# Mutating a minibinder against an archaeal Roadblock/LAMTOR2 protein

The target is a Roadblock/LAMTOR2 domain-containing protein from Archaea.

Target sequence: MTLVEMVRALRDATKAEAAAVINRDGAVVAADLPPSVSQETFSIMCAAILGAGMTASTELRHAAPHRVVLESEDATVLILEVGRRAMLVLVVPPERHSAELDAIVARFVQAAARELD

Starting binder: SKVSELLKFLVENDSNKTPAEQLEKVLEVLSEVKTDEELVEFVKEIEADPELKKKAENTGAGFAIRLLPVGVKDGMPVELIKGLIDARVKAELQ

Co-folded model of the target and the binder:
Amino acid sequence: MTLVEMVRALRDATKAEAAAVINRDGAVVAADLPPSVSQETFSIMCAAILGAGMTASTELRHAAPHRVVLESEDATVLILEVGRRAMLVLVVPPERHSAELDAIVARFVQAAARELD
Amino acid sequence: SKVSELLKFLVENDSNKTPAEQLEKVLEVLSEVKTDEELVEFVKEIEADPELKKKAENTGAGFAIRLLPVGVKDGMPVELIKGLIDARVKAELQ
Repeated sequence: MTLVEMVRALRDATKAEAAAVINRDGAVVAADLPPSVSQETFSIMCAAILGAGMTASTELRHAAPHRVVLESEDATVLILEVGRRAMLVLVVPPERHSAELDAIVARFVQAAARELD
Repeated sequence: SKVSELLKFLVENDSNKTPAEQLEKVLEVLSEVKTDEELVEFVKEIEADPELKKKAENTGAGFAIRLLPVGVKDGMPVELIKGLIDARVKAELQ
């Protein structure tokens, strides 16, 4: 199964609004995004968010975050490390962010990391 | 131009520079850019040679080379863009 197929399957399984695997430099590896989303803008801004979060945590002398969560009135955005140099970005309605969703996402992250290596 | 020379430097030195070092070189050249208007011109110069831009995107400075055109298009202030690149330098040192 290709990484593109894995991302589509994840989006279907989670009922996500958007799903993507992005390298830390903002290059898209695989994406399933609404047509209204500028892939270029979305990917580089997610990379910027993760990097800034890592720096903010280590300035406080804490470990780098395993994930960043953006919570707004109508969406939750999950940004999680995949392997050493990539991330998963998943966008869901806030009510769908549950322990069951987190388990699905964790399994995806492990599988995707193996495909990137 | 200083921008063209920057992009060539990033490509030519990628084998012996870390991502943090490459990003710091971008910040060094950006230190001369003070206004949003100057940043627009900086990005026009990046985009003037699409083949060189693409090569520079594939260096350790790739984050910065991708961020700059997007940030300008979205109207981000020059100091915010510099701050994001600086934050990424620090993240790469981890």

Every structure here is predicted, and every binding outcome is computed from those structures rather than measured.

## F63E

The starting binder is our first parent, the design a mutant is built on and compared with. Its F63, in helix 5, rests against target D25, I44, A47 and A48. When F63E is examined for binding, the predicted result is a large loss. The mutant cannot be placed reliably on the target, probably because a charged carboxylate suits neither this largely nonpolar patch nor the nearby acid D25.

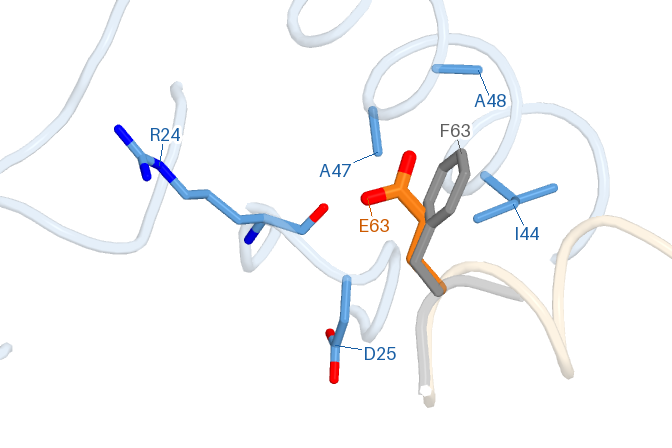
F63E, with the old side chain in gray, the new one in orange, and target R24, D25, I44, A47 and A48 in blue. In every panel, a dashed line is a polar contact in that particular model; the discussion ignores those that don't recur across predictions.

## R66L

Binder R66, also in helix 5, forms a salt bridge with target D25, hydrogen-bonds to its backbone, and lies against D25, G26, A27 and I44. Carrying R66L, the binder is predicted to bind worse than the parent. Its position on the target becomes uncertain. Leucine can supply neither the charge nor the hydrogen bond, which likely explains the drop.

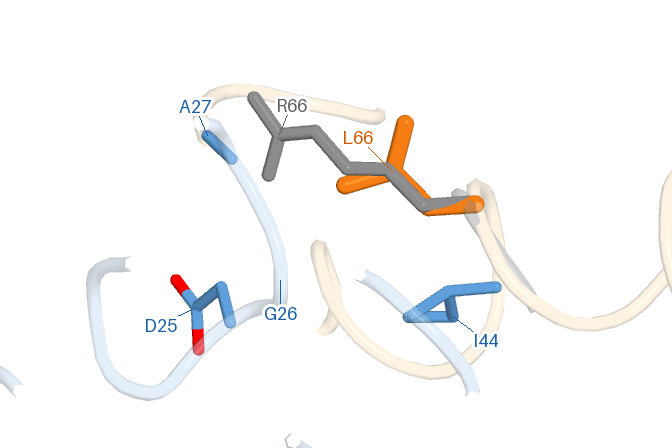
R66L beside target D25, G26, A27 and I44.

## R66K+L67V

This mutant changes R66, the partner of target D25, along with its neighbor L67, which touches target I44. The pair appears to impair predicted binding severely, and no dependable binding mode emerges. Lysine keeps the charge but lacks arginine's flat hydrogen-bonding head, while valine has less reach than leucine. Either could be responsible.

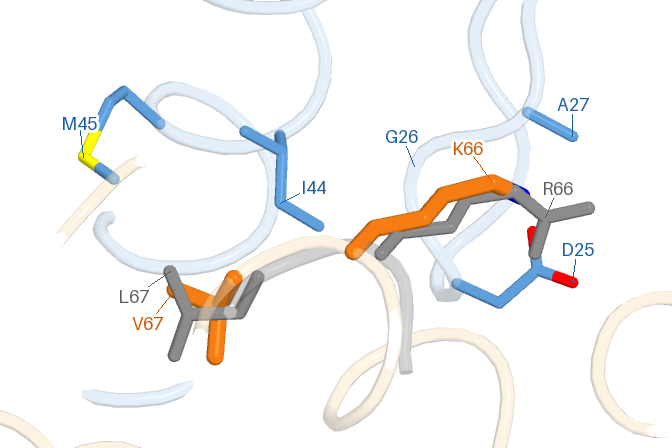
R66K+L67V near target D25, G26, A27, I44 and M45.

## Q94Y

Q94, the binder's last residue, leans on target T58. Here is the call for Q94Y: predicted binding is about flat. Tyrosine touches the same threonine, suggesting that this loose end has room for a ring but gains little from it. The parent keeps Q94.

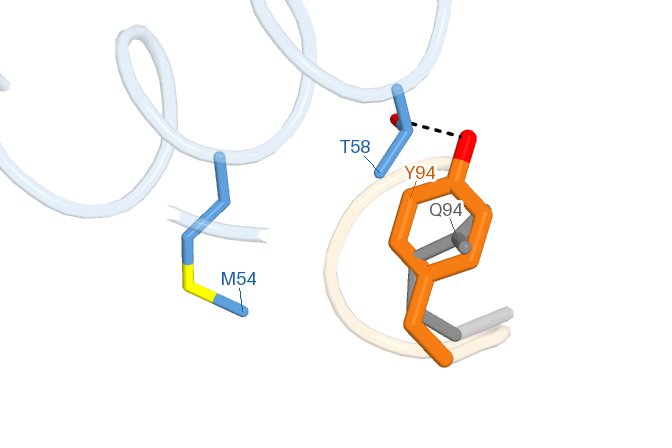
Q94Y with target M54 and T58.

## E57P+A87Q

Binder E57, in helix 4, only grazes target D25, while A87, in helix 6, makes a backbone hydrogen bond to target T55. For E57P+A87Q, the computed result is a loss in binding relative to the parent. The modelled complex is too uncertain to read contacts from. Proline may disturb helix 4, or glutamine may crowd a spot where alanine fits.

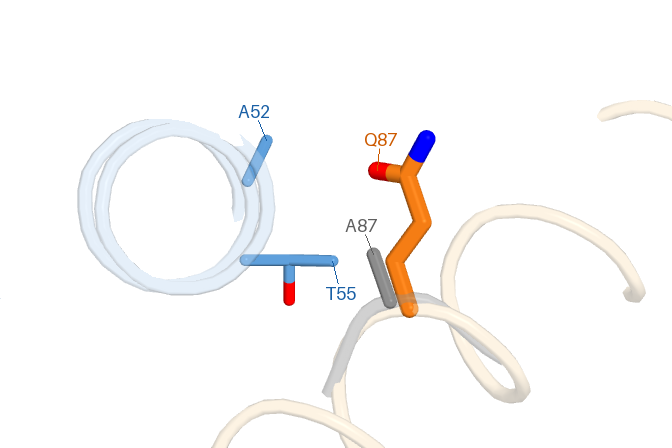
A87Q, one of the two mutations, near target A52 and T55.

## R66D+E92R

Both original residues form salt bridges: binder R66 with target D25, and binder E92, in helix 6, with target R85. Carrying R66D+E92R, the binder is expected to bind far worse than the parent, and it finds no convincing placement. Each reversal would put like charges together, a plausible cause, though their shares of the loss are unknown.

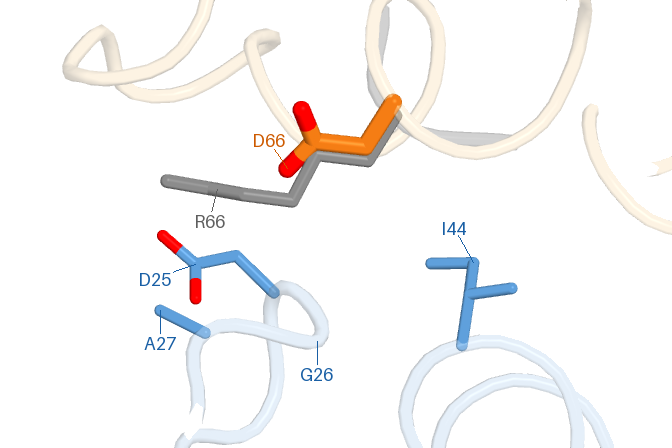
R66D, laid onto the parent's pose, with target D25, G26, A27 and I44.

## K54E+R88H

Binder K54, in helix 4, has no consistent contact with the target. R88, in helix 6, touches target R24 and hydrogen-bonds to its backbone, but sits close to the positive charges of both R24 and R85. K54E+R88H appears to improve predicted binding greatly, and this mutant becomes the parent.

H88 keeps the contact and the hydrogen bond without the charge conflict. E54 still makes no steady contact, and binder R66 loses some packing against target D25. A mostly neutral histidine relieving repulsion is an attractive explanation, but neither mutation is tested alone, and K54E also makes the binder more negative.

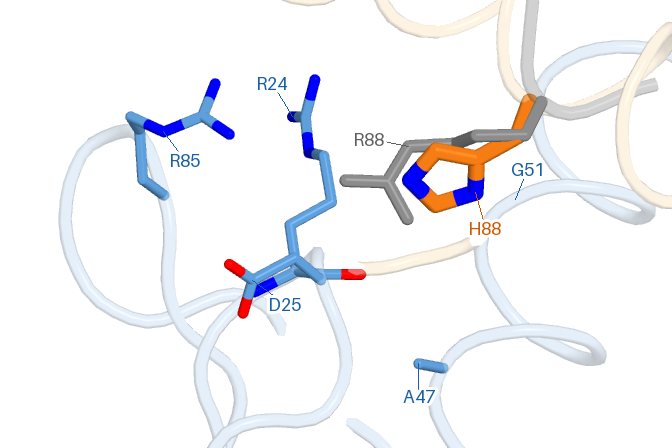
R88H among target R24, D25, A47, G51 and R85.

## E57W+A87P

In the new parent, E57 still just brushes target D25, and A87 sits against target T55, hydrogen-bonding through its backbone. Here is the call for E57W+A87P: predicted binding is sharply down.

W57 remains marginal, while P87 keeps the T55 interactions and adds target A52. Elsewhere, binder M76 touches target M45, but R66 loses its hydrogen bond to the D25 backbone. That lost bond may matter, as may proline strain in helix 6, and neither mutation can be singled out.

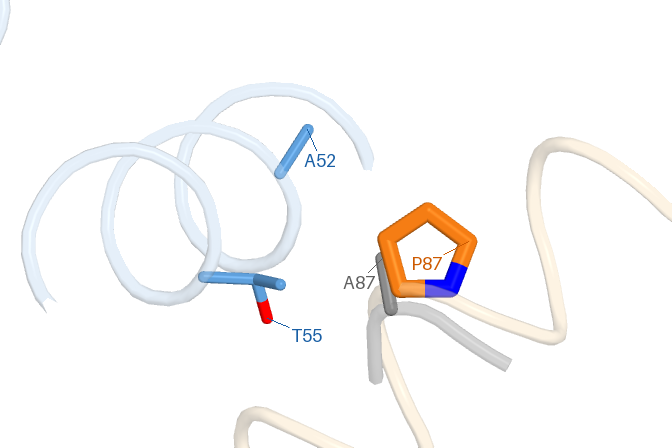
A87P next to target A52 and T55.

## H88Y

Binder H88 touches target R24 and hydrogen-bonds to its backbone. When H88Y is assessed, the result is a predicted loss of binding against the parent. Tyrosine touches target R24 and D25 and hydrogen-bonds to R85, and binder M76 meets target M45. However, the bond to the R24 backbone is gone. Arginine and histidine both make that bond, and the new contacts apparently cannot replace it.

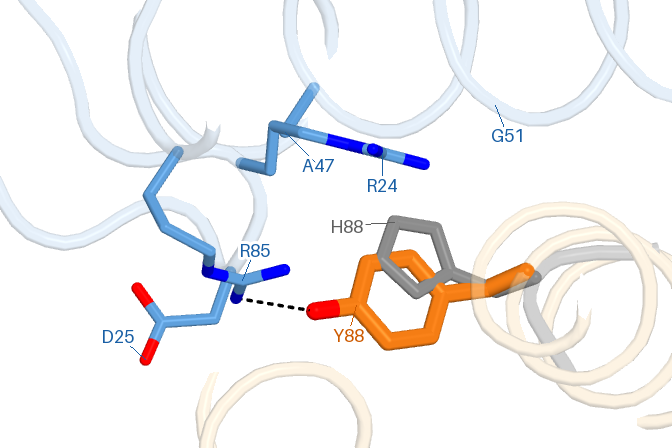
H88Y with target R24, D25, A47, G51 and R85.

## L67V

Now the binder's L67, which lies on target I44, changes on its own. Carrying L67V, the binder is modelled as binding worse than the parent. Valine still reaches I44, binder M76 contacts target M45, and Q94 gains a hydrogen bond to target T58. The contacts alone do not explain the decline, but a shorter, beta-branched residue may fit less snugly and is less comfortable in a helix.

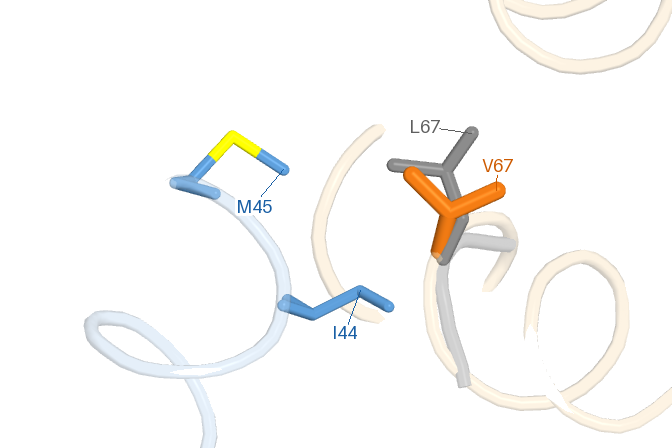
L67V beside target I44 and M45.

## G62N

G62, in the binder's helix 5, makes only glancing contact with target D25. G62N appears to impair binding in the prediction. Asparagine touches and hydrogen-bonds to D25, and binder M76 picks up target M45, but R66 loses both its salt bridge and its hydrogen bond with D25. The added side chain seems to displace a more valuable partner.

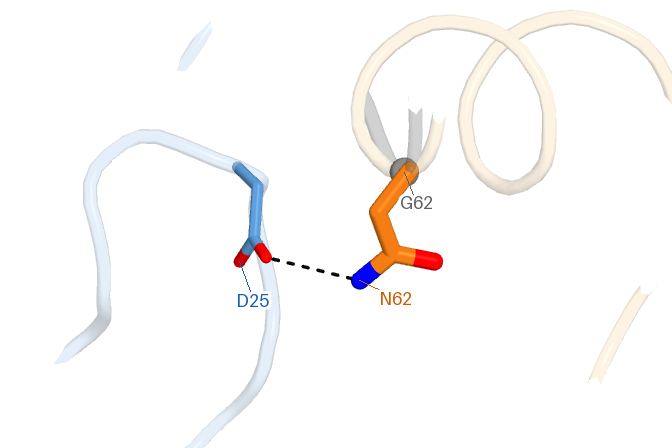
G62N next to target D25.

## E57M

Binder E57 sits at the fringe of the interface, scarcely reaching target D25. Here is the call for E57M: predicted binding is up, and the mutation is carried into the parent. Methionine is just as peripheral, so contacts do not account for the gain. Removing a negative charge near D25 while keeping a flexible, helix-friendly side chain may help.

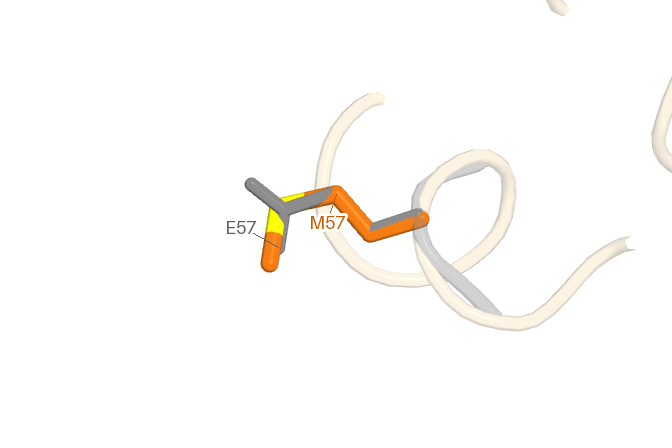
E57M, with no target residue close enough to be drawn.

## L67Q+K90T

Binder L67 covers target I44, and K90, in helix 6, rests on target T55. With L67Q+K90T, the computed binding result is a large loss relative to the parent, and no trustworthy arrangement of the complex is found. Glutamine brings a polar amide to a greasy contact, and threonine is shorter than lysine and less suited to a helix. Both could contribute.

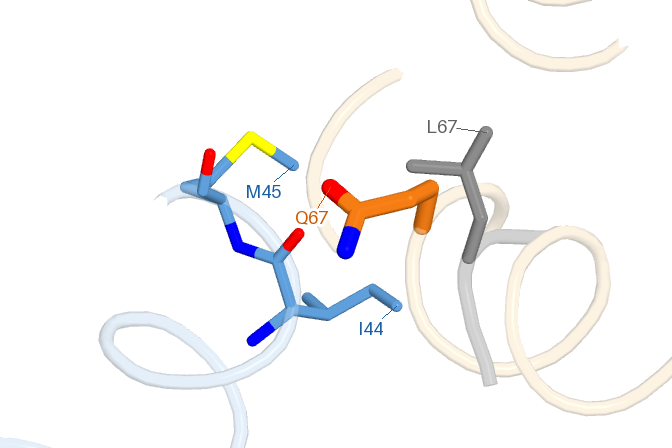
L67Q, laid onto the parent's pose, near target I44 and M45.

## F63V

The ring of binder F63 still spans target D25, I44, A47 and A48. Carrying F63V, the binder is predicted to bind far worse than the parent. The model no longer settles on a clear pose. Valine is nonpolar but probably too small to cover the patch that the target's two alanines leave open.

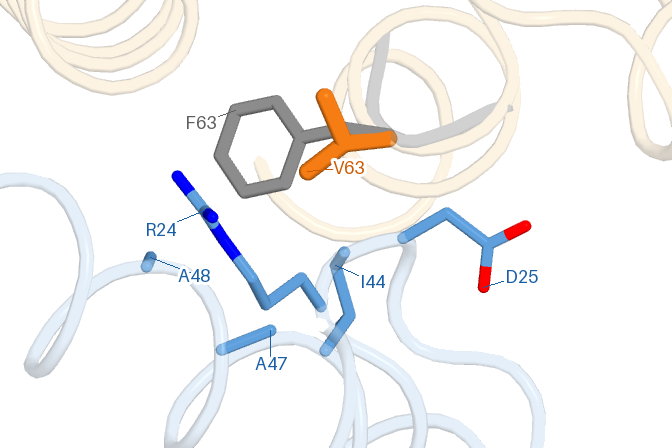
F63V with target R24, D25, I44, A47 and A48.

## F63M

Methionine is next to replace binder F63 over the same target patch. F63M appears to weaken predicted binding greatly. M63 touches target D25 but misses I44, A47 and A48. Taken with glutamate and valine, this suggests that the site needs a broad, rigid ring as well as hydrophobicity.

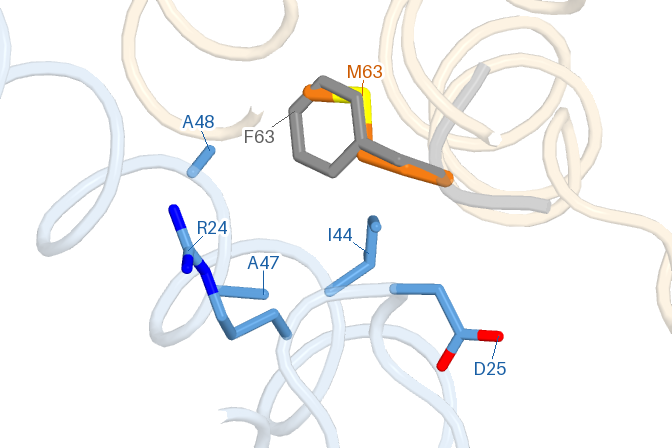
F63M with target R24, D25, I44, A47 and A48.

## M57R+G62K

Binder M57 and G62 each only skim target D25. Here is the call for M57R+G62K: predicted binding is far down.

R57 forms a salt bridge with target E40, K62 forms one with target D25, and binder L67 and M76 touch target M45. Meanwhile F63 loses contact with D25, and R66 loses its salt bridge and hydrogen bond there. The echo of G62N suggests competition for D25, although M57R may share the blame.

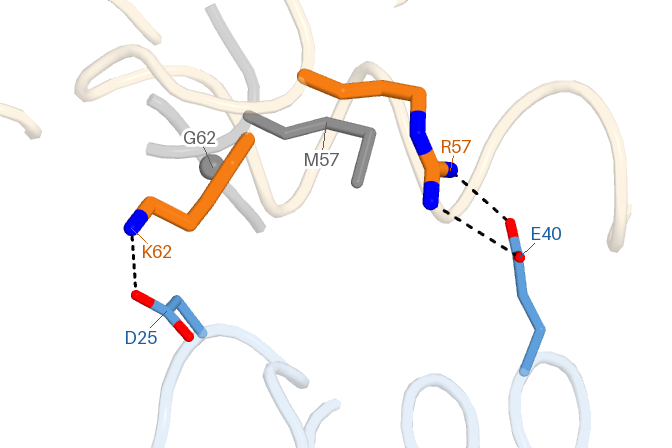
M57R+G62K with target D25 and E40.

## R66V+Q94L

Binder R66 holds target D25 and lies along G26, A27 and I44, while Q94 touches target T58. For R66V+Q94L, the modelled outcome is a large loss in binding compared with the parent.

V66 touches target E40 and I44 but gives up the D25 loop, and L94 reaches target M54 as well as T58. Binder K53 gains a salt bridge to target E40 and M76 meets target M45, while V70 leaves E40 and H88 loses its packing against target R24. Given the earlier R66L result, losing arginine is the likelier cause, though Q94L is not tested alone.

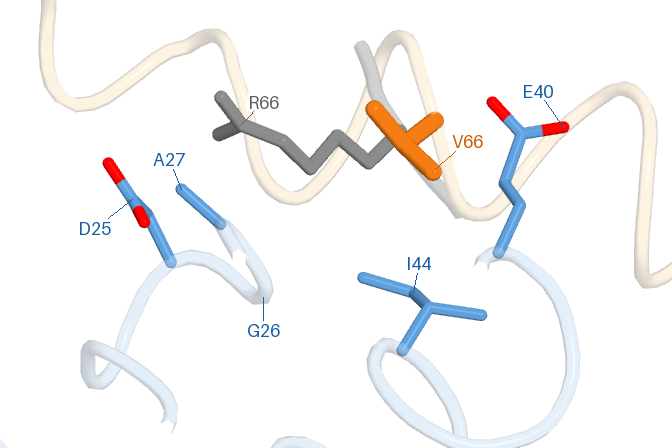
R66V near target D25, G26, A27, E40 and I44.

## D74P

Binder D74, in helix 5, lightly brushes target T41. Carrying D74P, the binder is expected to bind much worse than the parent. P74 makes no lasting contact with the target. So small a contact change hardly explains the drop, but proline may distort the helix that carries F63, R66, L67 and V70.

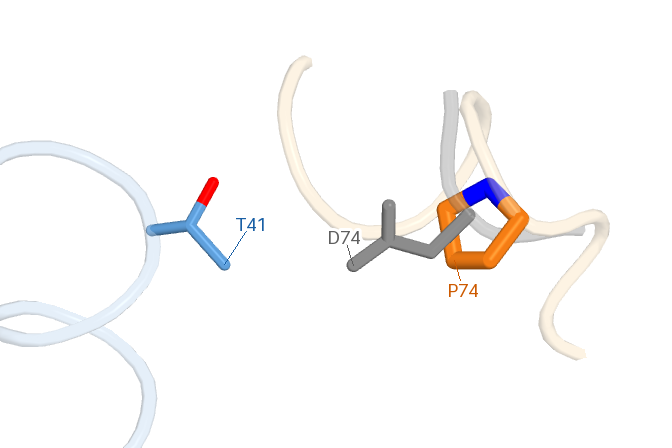
D74P beside target T41.

## What the predictions favor

The best design is K54E+E57M+R88H. It has a confidently modelled interface and is predicted to bind far better than the starting binder.

Final binder: SKVSELLKFLVENDSNKTPAEQLEKVLEVLSEVKTDEELVEFVKEIEADPELKEKAMNTGAGFAIRLLPVGVKDGMPVELIKGLIDAHVKAELQ

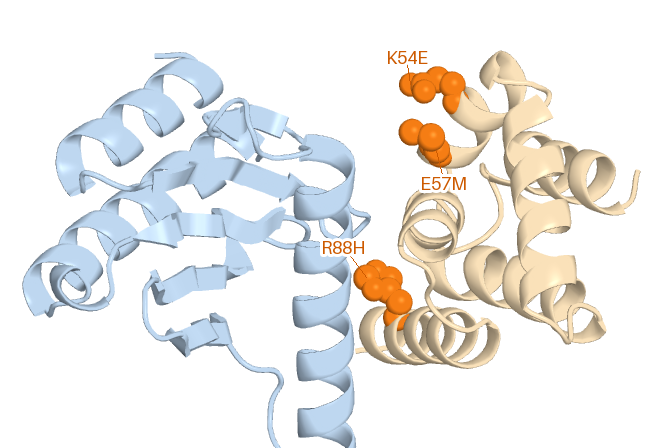
The final complex, with the target in pale blue, the binder in pale orange and the mutated side chains as orange spheres.

On binder helix 5, the predictions favor phenylalanine at 63 over target I44, A47 and A48, arginine at 66 to hold target D25 by both side chain and backbone, and leucine at 67 against target I44. V70 extends this surface to target E40 and T41, though it is never varied. Glycine at 62 seems to leave R66 the room it needs.

On helix 6, they favor histidine at 88, which bonds to the target R24 backbone without a full positive charge, in a design that also carries E54. Binder E92 pairs with target R24 and R85, while A87, K90 and A91 meet target T55, although none of these four is tested alone. At the edges, position 57 prefers methionine to glutamate, and 94 tolerates tyrosine.

The predictions argue against replacing F63 or R66, shortening L67, crowding target D25, putting like charges together and, more tentatively, placing proline in the binder's helices. This target appears to reward keeping its hydrophobic patch covered and its R24–D25 loop hydrogen-bonded more than it rewards extra contacts.